Reading a Designed Interface on a Transport-Associated OB Domain

The target is a bacterial transport-associated OB type 1 domain-containing protein. The binder is a minibinder of 79 residues. Every structure here is a computed model, and every verdict on binding is a prediction drawn from the modelled interface, not a measurement.

Target sequence: MTIERGGTLMNTLMGTIVDIHSSDMISMINVDVDGDIFSSIILEGKKGPFHYKLAEKAHLLFKETEVGIAKNLSGLISFRNRFPARIKKVETGPVLSKIILDYRGKWIESIISTRSVGDMGLKEDDHVEWLVKTNEVSLMPIPQ
Starting binder sequence: MSKLYEKLIEFAEKYDVENYEKDLLESMAELLEETIEEGEYNKKDAKDFIKYFLIQHMGFDDFDEEVDEIFDEILDEYF

The two are predicted to dock like this:
Amino acid sequence: MTIERGGTLMNTLMGTIVDIHSSDMISMINVDVDGDIFSSIILEGKKGPFHYKLAEKAHLLFKETEVGIAKNLSGLISFRNRFPARIKKVETGPVLSKIILDYRGKWIESIISTRSVGDMGLKEDDHVEWLVKTNEVSLMPIPQ
Amino acid sequence: MSKLYEKLIEFAEKYDVENYEKDLLESMAELLEETIEEGEYNKKDAKDFIKYFLIQHMGFDDFDEEVDEIFDEILDEYF
């Protein structure tokens, strides 16, 4: 049996817009994904910008290369998007490794250096946190 | 491979749009196609999202009448 994967897919999640803070050209949008609040910073267009509305569903999109992993982190970190997950699989390459996370039953992929995997001792079934910065999260609202 | 992605690549080449990630554009195009096929976006929604994506991820914001017509033509296949 042969399984082929396109290597170009982003992580996607679905949530509901619960908060919008806007300035002239920038909005911070908060999205509820099963009780976890994700934040995204969105630039507005010059004319007829894409409009976000409270209570709309939205896709959250972010690249696997922008997903960091934290293990046993204490203290403070400025990443607003920081959520617990379990490592489902570690796919080790010579320079980069892919970490597959079970986040609330959803797959989230992270690509980090293989050296980091080794230094952190990341392995299957580890409980970790994954992180993504607000400016690396894109929104695709679903109008109601 | 998404036809929408191919059309957006052609647009980027025509307007000399540089400094973007093709795999990101492909993923967004696939998701947009799915969203259209599910009836969740009308043509205006889809066009607005393409403009948003170009601003946010491709550094392009020159949406004159010619560009707007190109997006309409690209989207005519779906609507």

In the starting model, the binder lays helix 2, helix 3 and the loop between them against the target. On helix 2, Leu24 touches the target's Met10 and Lys63, Leu31 rests on His59, Leu61 and Met140, and Leu32 also meets Met140. In the loop, Tyr41 lies over target residues Met140 to Pro143 and hydrogen-bonds to the backbone of Pro141. On helix 3, Phe49 and Tyr52 both reach the target's Phe50, while Gln56 hydrogen-bonds to the backbone of Leu43. Glu21, just before helix 2, forms a salt bridge with Lys63.

Each variant below is compared with the parent, meaning the best design so far. As you read, try to predict each result from the chemistry of the swap.

1. The Y41L, F49L, Q56L variant is predicted to bind on par with the parent, so the parent stays. Leu41 keeps only Pro143 and loses Tyr41's hydrogen bond. Leu49 still touches the target's Phe50 and adds Pro141, while Leu56 keeps Ile42 but gives up its hydrogen bond to Leu43. Phe53 picks up Met140, which may offset part of the loss.

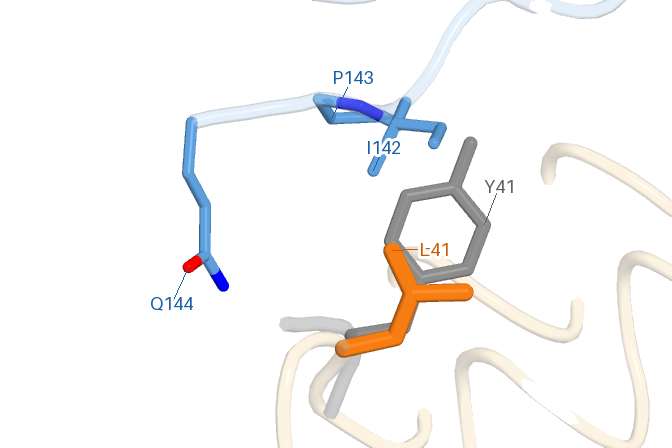
Y41L, with the old side chain in gray, the new one in orange and target residues Ile142, Pro143 and Gln144 in blue. Dashes in these pictures mark polar contacts in a single prediction; the text follows the consensus of the predictions, so the two can differ.

2. When E26L is introduced into the parent, predicted binding holds steady, and the swap is not carried forward. Glu26, on helix 2, sits at the margin, just reaching the target's Thr8. Leu26 touches Gly7 instead, while Tyr41 loses its contact with Pro141. A glycine offers little surface for a greasy side chain to cover, which may be why nothing is gained.

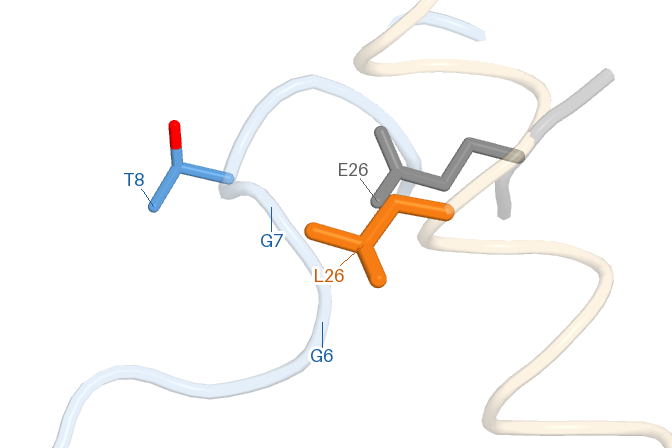
E26L beside target residues Gly6, Gly7 and Thr8.

3. Were the binder to take on M28A and Y52K, the predicted result would be a loss of binding; the parent stays. Met28 has no lasting contact to lose, but Tyr52 on helix 3 covers the target's Ile42 and Phe50. The model cannot place the variant reliably, so its new contacts are unknown. Lysine probably suits that greasy patch less well than tyrosine, though the two swaps were not separated.

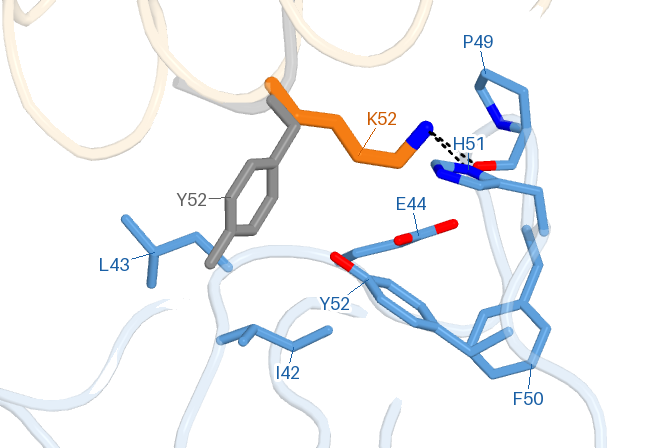
Y52K near target residues Ile42, Leu43, Glu44, Pro49, Phe50, His51 and Tyr52.

4. Entry L24R, L31E, E40K: predicted effect unfavorable for binding, and the parent is kept. In the parent, Leu24 touches Met10 and Lys63, Leu31 covers His59, Leu61 and Met140, and Glu40 rests on Ile142. The variant has no trustworthy placement. Arg24 would bring positive charge towards Lys63, and Glu31 would bring charge to a largely greasy patch; either could hurt, and the bundle cannot say which does.

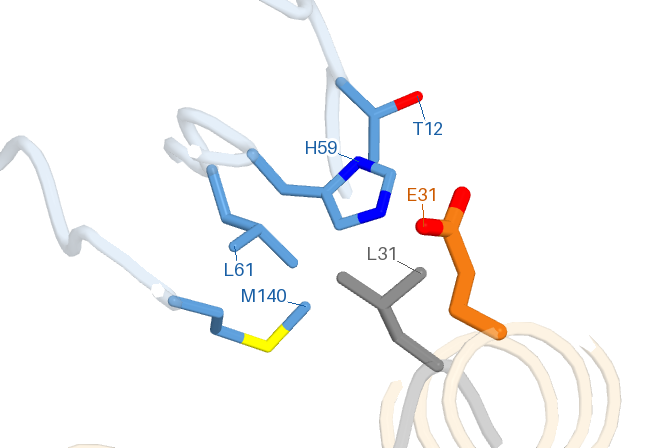
L31E near target residues Thr12, His59, Leu61 and Met140.

5. As for Y52Q, the binder ends up binding better by prediction, and Gln52 becomes part of the parent. Tyr52 touched Ile42 and Phe50; Gln52 keeps Phe50, adds Pro49 and hydrogen-bonds to the backbone of Leu43. Around it, Tyr41 gains the target's Phe50, Phe49 gains Pro141 and Ile55 gains Glu44. A side chain that is polar but uncharged seems able to serve both the backbone and the ring here.

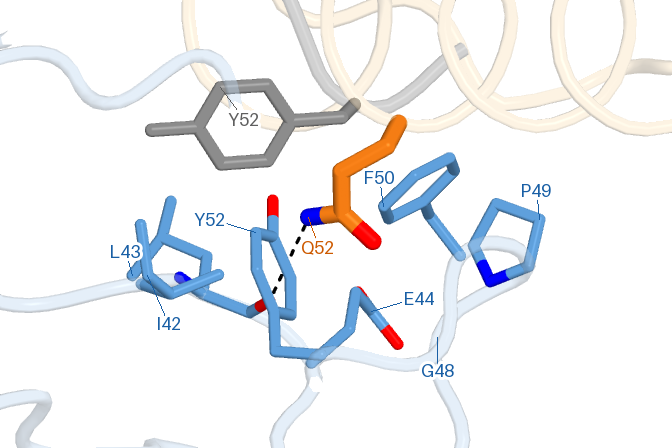
Y52Q near target residues Ile42, Leu43, Glu44, Gly48, Pro49, Phe50 and Tyr52.

6. In silico, the predicted affinity of the Q52E, I55A variant declines relative to the parent, which stays. Glu52 trades the hydrogen bond to Leu43 for one to the backbone of Gly48 and another to the target's Tyr52. Ala55 loses Ile55's hold on Glu44 and Pro49, and Gln56 drops its hydrogen bonds to the backbone of Ile41 and Leu43. The binder also shifts as a whole. The smaller Ala55 probably covers less surface, but the share of each swap is unknown.

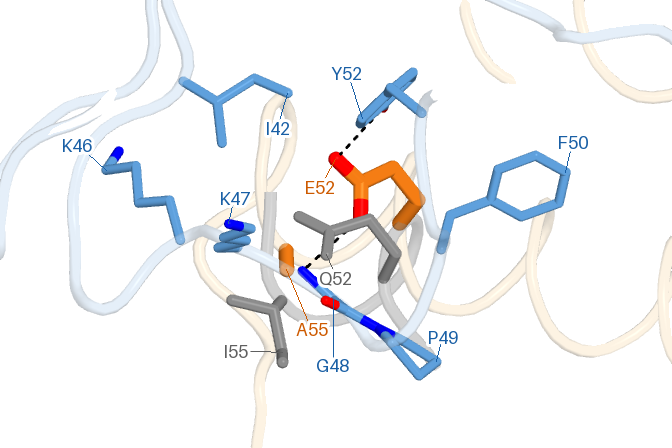
Q52E and I55A near target residues Ile42, Lys46, Lys47, Gly48, Pro49, Phe50 and Tyr52.

7. The Y41R variant is predicted to show weaker binding than the parent, so Tyr41 stays. Tyr41 touches Phe50, Pro141 and Pro143 and hydrogen-bonds to the backbone of Pro141. Arg41 retains that hydrogen bond but none of the packing, and Leu32 and Phe49 lose contacts as well. The likely cost is the aromatic surface, since the hydrogen bond survives.

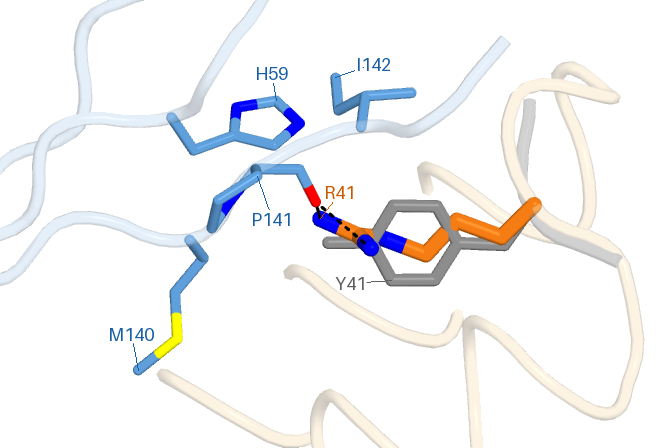
Y41R near target residues His59, Met140, Pro141 and Ile142.

8. When D23E and L32K are introduced into the parent, predicted binding declines sharply; neither is kept. Asp23 only grazes Leu9 and Met10, and glutamate keeps its charge. Leu32, on helix 2, rests on Met140, where a charged lysine is a poor match for a greasy neighbor. That makes L32K the likelier culprit, but the variant's placement is unreliable and the swaps came together.

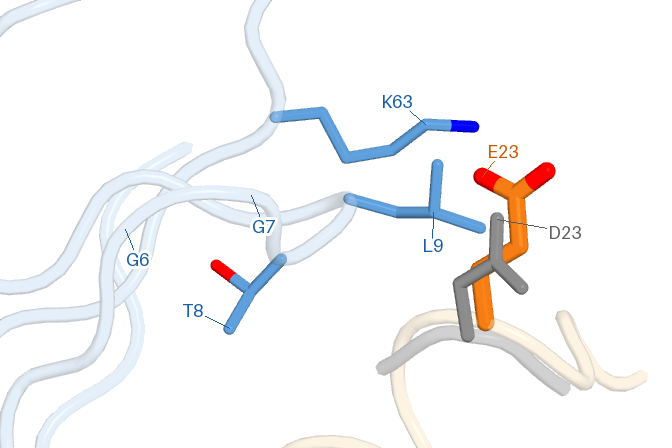
D23E near target residues Gly6, Gly7, Thr8, Leu9 and Lys63.

9. Were the binder to take on D45G, F49L and Q52K, the predicted result would be a loss of binding, and the parent stands. Asp45 has only marginal contact with Phe50 and Pro143. Phe49 covers Phe50, Met140 and Pro141, and Gln52 supplies the hydrogen bond to Leu43. The variant is not placed with confidence. Leu49 was tolerated in the first variant, so suspicion leans towards the other swaps, without proof.

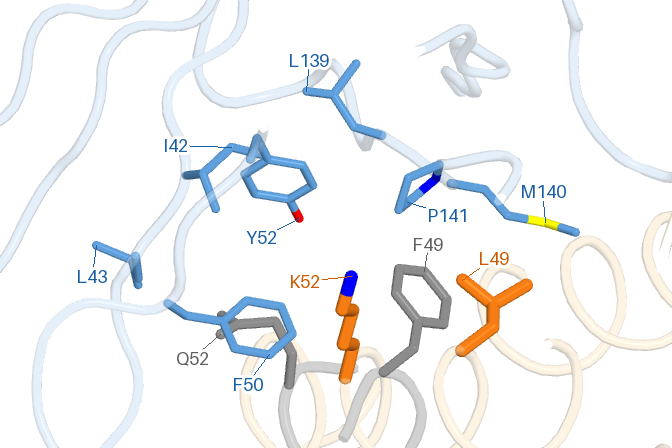
Q52K and F49L near target residues Ile42, Leu43, Phe50, Tyr52, Leu139, Met140 and Pro141.

10. Entry L32N, K51R, H57V: predicted effect unfavorable for binding; the parent is unchanged. Asn32 hardly reaches Met140, Arg51 exchanges Pro49 for Phe50, and Val57 loses His57's faint touch on Ser138. The binder shifts, and Asp48 loses both Pro49 and Phe50. Polar asparagine probably serves Met140 less well than leucine, but three swaps share the result.

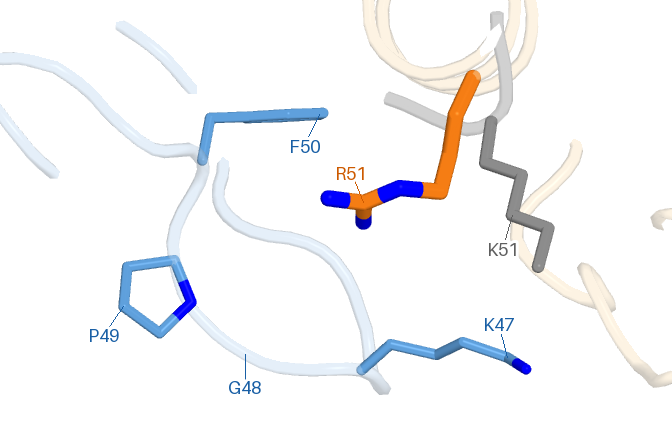
K51R near target residues Lys47, Gly48, Pro49 and Phe50.

11. As for M58L, the binder ends up binding about as well as before, by prediction, and the parent stays. Residue 58 is on helix 3 but has no lasting contact with the target as methionine or as leucine. Exchanging one greasy side chain for another away from the interface would be expected to matter little.

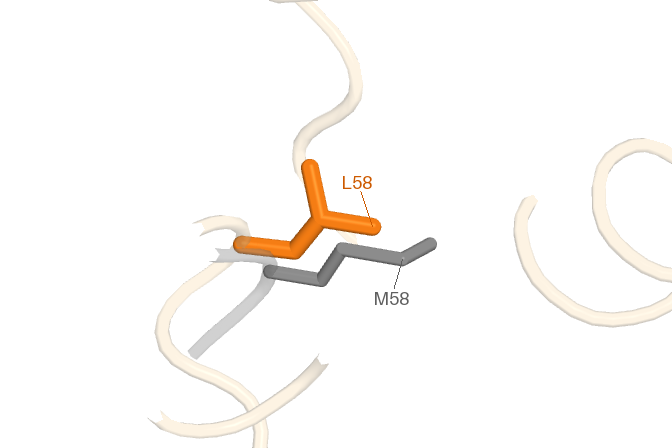
M58L, with no target residue close enough to be drawn.

12. In silico, the predicted affinity of the E21R, L32S variant declines greatly relative to the parent, which is retained. Glu21 holds a salt bridge with Lys63, and Leu32 rests on Met140. Arg21 would set positive charge against positive charge, while Ser32 is small and polar beside a greasy partner. Both changes look costly, but the model gives no reliable placement and cannot divide the blame.

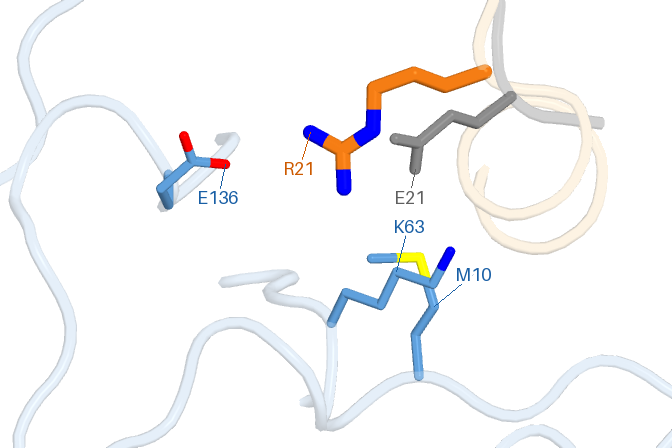
E21R near target residues Met10, Lys63 and Glu136.

13. The E26V, L32F variant is predicted to show weaker binding than the parent, so neither swap is adopted. Residue 26 has no lasting contact before or after. Phe32 still reaches Met140, and Met28 gains Leu61, yet Gln56 loses Leu43 and Ile55 loses Glu44. Phenylalanine's extra bulk may disturb the fit, even though its greasy character suits Met140.

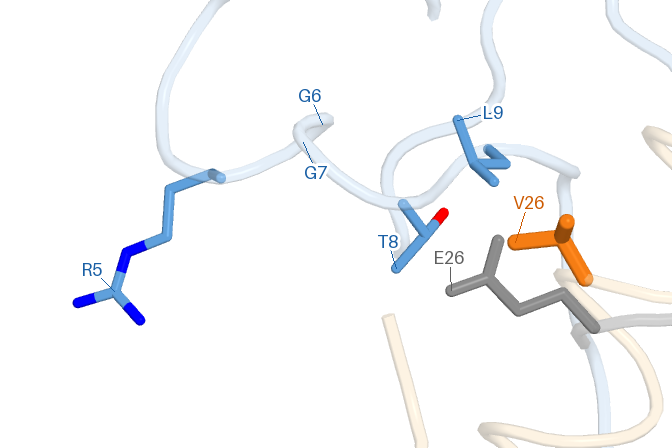
E26V near target residues Arg5, Gly6, Gly7, Thr8 and Leu9.

14. When L24N and Q56I are introduced into the parent, predicted binding declines sharply, and both are dropped. Leu24 touches Met10; Gln56 touches Ile42 and Leu43 and hydrogen-bonds to the backbone of Ile41 and Leu43. Isoleucine's side chain cannot make those hydrogen bonds, a plausible cost. However, Leu56 was tolerated in the first variant, and this one is not placed reliably, so the cause stays open.

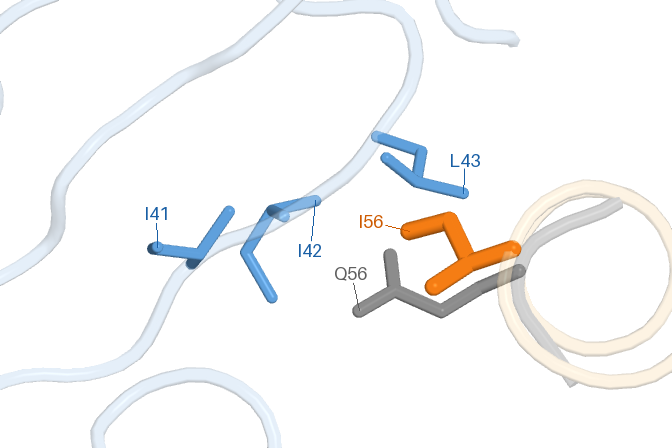
Q56I near target residues Ile41, Ile42 and Leu43.

15. Were the binder to take on Q52K alone, the predicted result would be a loss of binding; Gln52 stays. It touches Pro49 and Phe50 and hydrogen-bonds to the backbone of Leu43. Lysine's placement is uncertain, so its contacts cannot be described. Its positive charge is the likely problem, and this single swap indicates that Lys52 is unfavorable, by prediction, even without any partner.

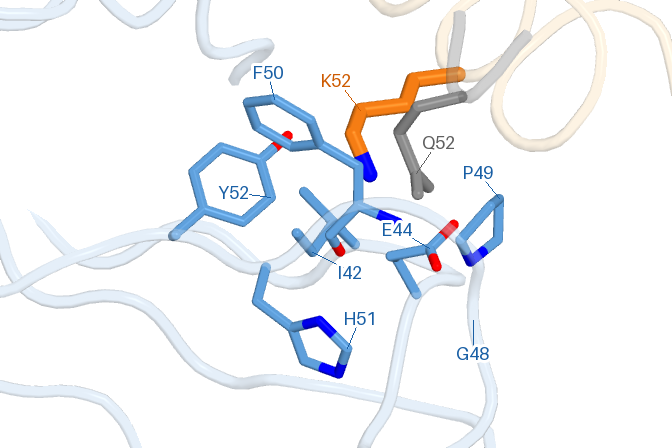
Q52K near target residues Ile42, Glu44, Gly48, Pro49, Phe50, His51 and Tyr52.

16. Entry D45Y, D48N: predicted effect favorable for binding, and both swaps join the parent. Asp45 was marginal; Tyr45 hydrogen-bonds to Glu56 and covers Pro141 and Pro143. Asn48 keeps Phe50 but releases Pro49. The binder shifts, with Leu24 regaining Lys63 and Phe49 exchanging Phe50 for Leu61. Tyr45's larger aromatic surface probably helps, though Asn48's share is unresolved.

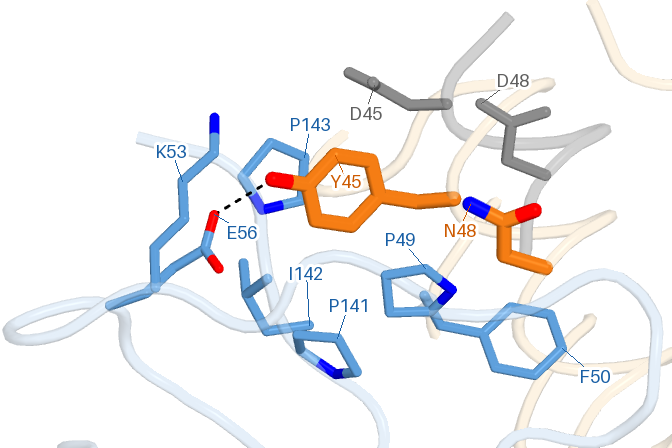
D45Y and D48N near target residues Pro49, Phe50, Lys53, Glu56, Pro141, Ile142 and Pro143.

17. As for L24D, the binder ends up binding better by prediction, and Asp24 is carried forward. Leu24 touched Met10 and Lys63; Asp24 gives up Met10 for a salt bridge with Lys63. Glu40 gains a hydrogen bond to His59, while Leu32 loses Met140. Opposite charges plausibly explain the gain, which also fits the poor results of the variants carrying positive Arg24 or uncharged Asn24.

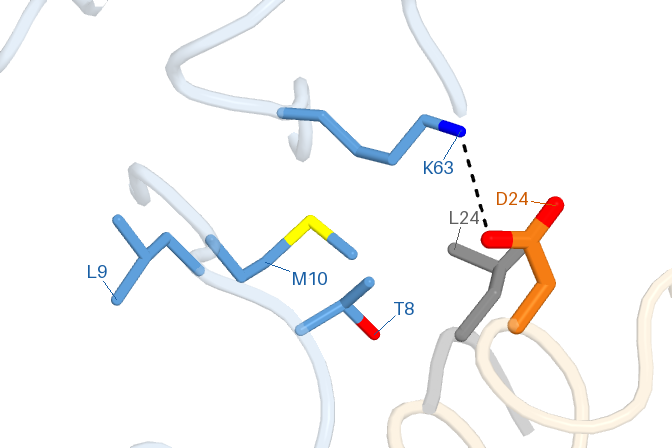
L24D near target residues Thr8, Leu9, Met10 and Lys63.

18. In silico, the predicted affinity of the K51I, Q56D, H57F variant improves over the parent, and all three swaps are kept. Ile51 still rests on Pro49. Asp56 exchanges Gln56's hydrogen bonds to the backbone of Ile41 and Leu43 for a hydrogen bond to Ser138. Phe57 covers Met10, Leu61, Lys63 and Ser138, where His57 only brushed Ser138. The binder shifts, and Asp24 now lies near Glu64, a like charge. Phe57's broad greasy contact may outweigh that, but the swaps arrived together.

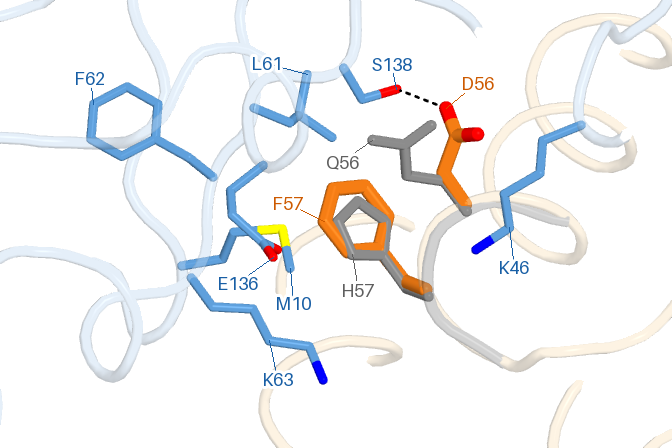
Q56D and H57F near target residues Met10, Lys46, Leu61, Phe62, Lys63, Glu136 and Ser138.

19. The F57H variant is predicted to show weaker binding than the parent, so Phe57 remains. His57 keeps Met10 and Lys63 and hydrogen-bonds to Ser138, but loses Leu61. The hydrogen bond apparently does not repay the lost greasy contact. This single swap suggests that Phe57 contributes to the preceding predicted gain, at least alongside Ile51 and Asp56.

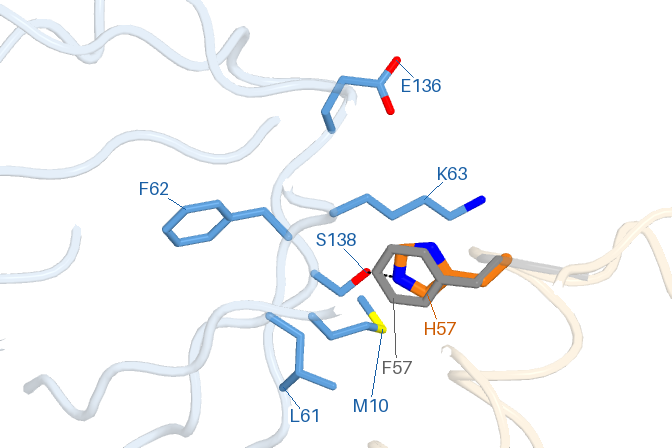
F57H near target residues Met10, Leu61, Phe62, Lys63, Glu136 and Ser138.

The last parent is the best design overall, and it is predicted to bind far better than the start. It carries Asp24, Tyr45, Asn48, Ile51, Gln52, Asp56 and Phe57.

Final binder sequence: MSKLYEKLIEFAEKYDVENYEKDDLESMAELLEETIEEGEYNKKYAKNFIIQFLIDFMGFDDFDEEVDEIFDEILDEYF

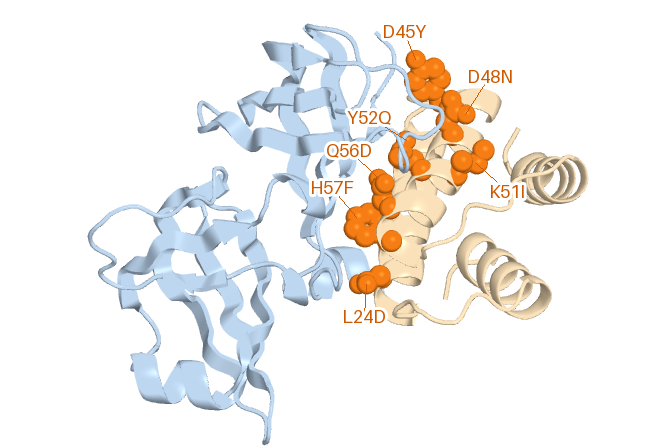
The whole final complex, with the target in pale blue, the binder in pale orange and the side chains that differ from the start as orange spheres.

What does this target want from a binder? The predictions favor a negative charge facing Lys63: Asp24 is supported by a single swap, and positive or uncharged polar residues there appeared only in losing variants. Beside it, position 57 favors phenylalanine over histidine, to cover Met10 and Leu61. Position 52 favors glutamine, which joins a hydrogen bond to the target's backbone with contact to Pro49 and Phe50; lysine is unfavorable there, and glutamate is doubtful.

In the loop, Tyr41 is worth keeping and arginine is best avoided, although leucine was tolerated in one combination. Leucine is the safest choice at position 32, since every replacement tried lost, though always with company. Tyr45 looks helpful near Pro141 and Pro143, with its credit shared with Asn48. Ile51 and Asp56 belong to a winning set, but their separate worth is unknown. Positions 26 and 58 offer little to gain. Overall, the predictions favor greasy or aromatic cover over Met10, Leu61 and Met140, negative charge at Lys63, and no added positive charge at positions 41 and 52.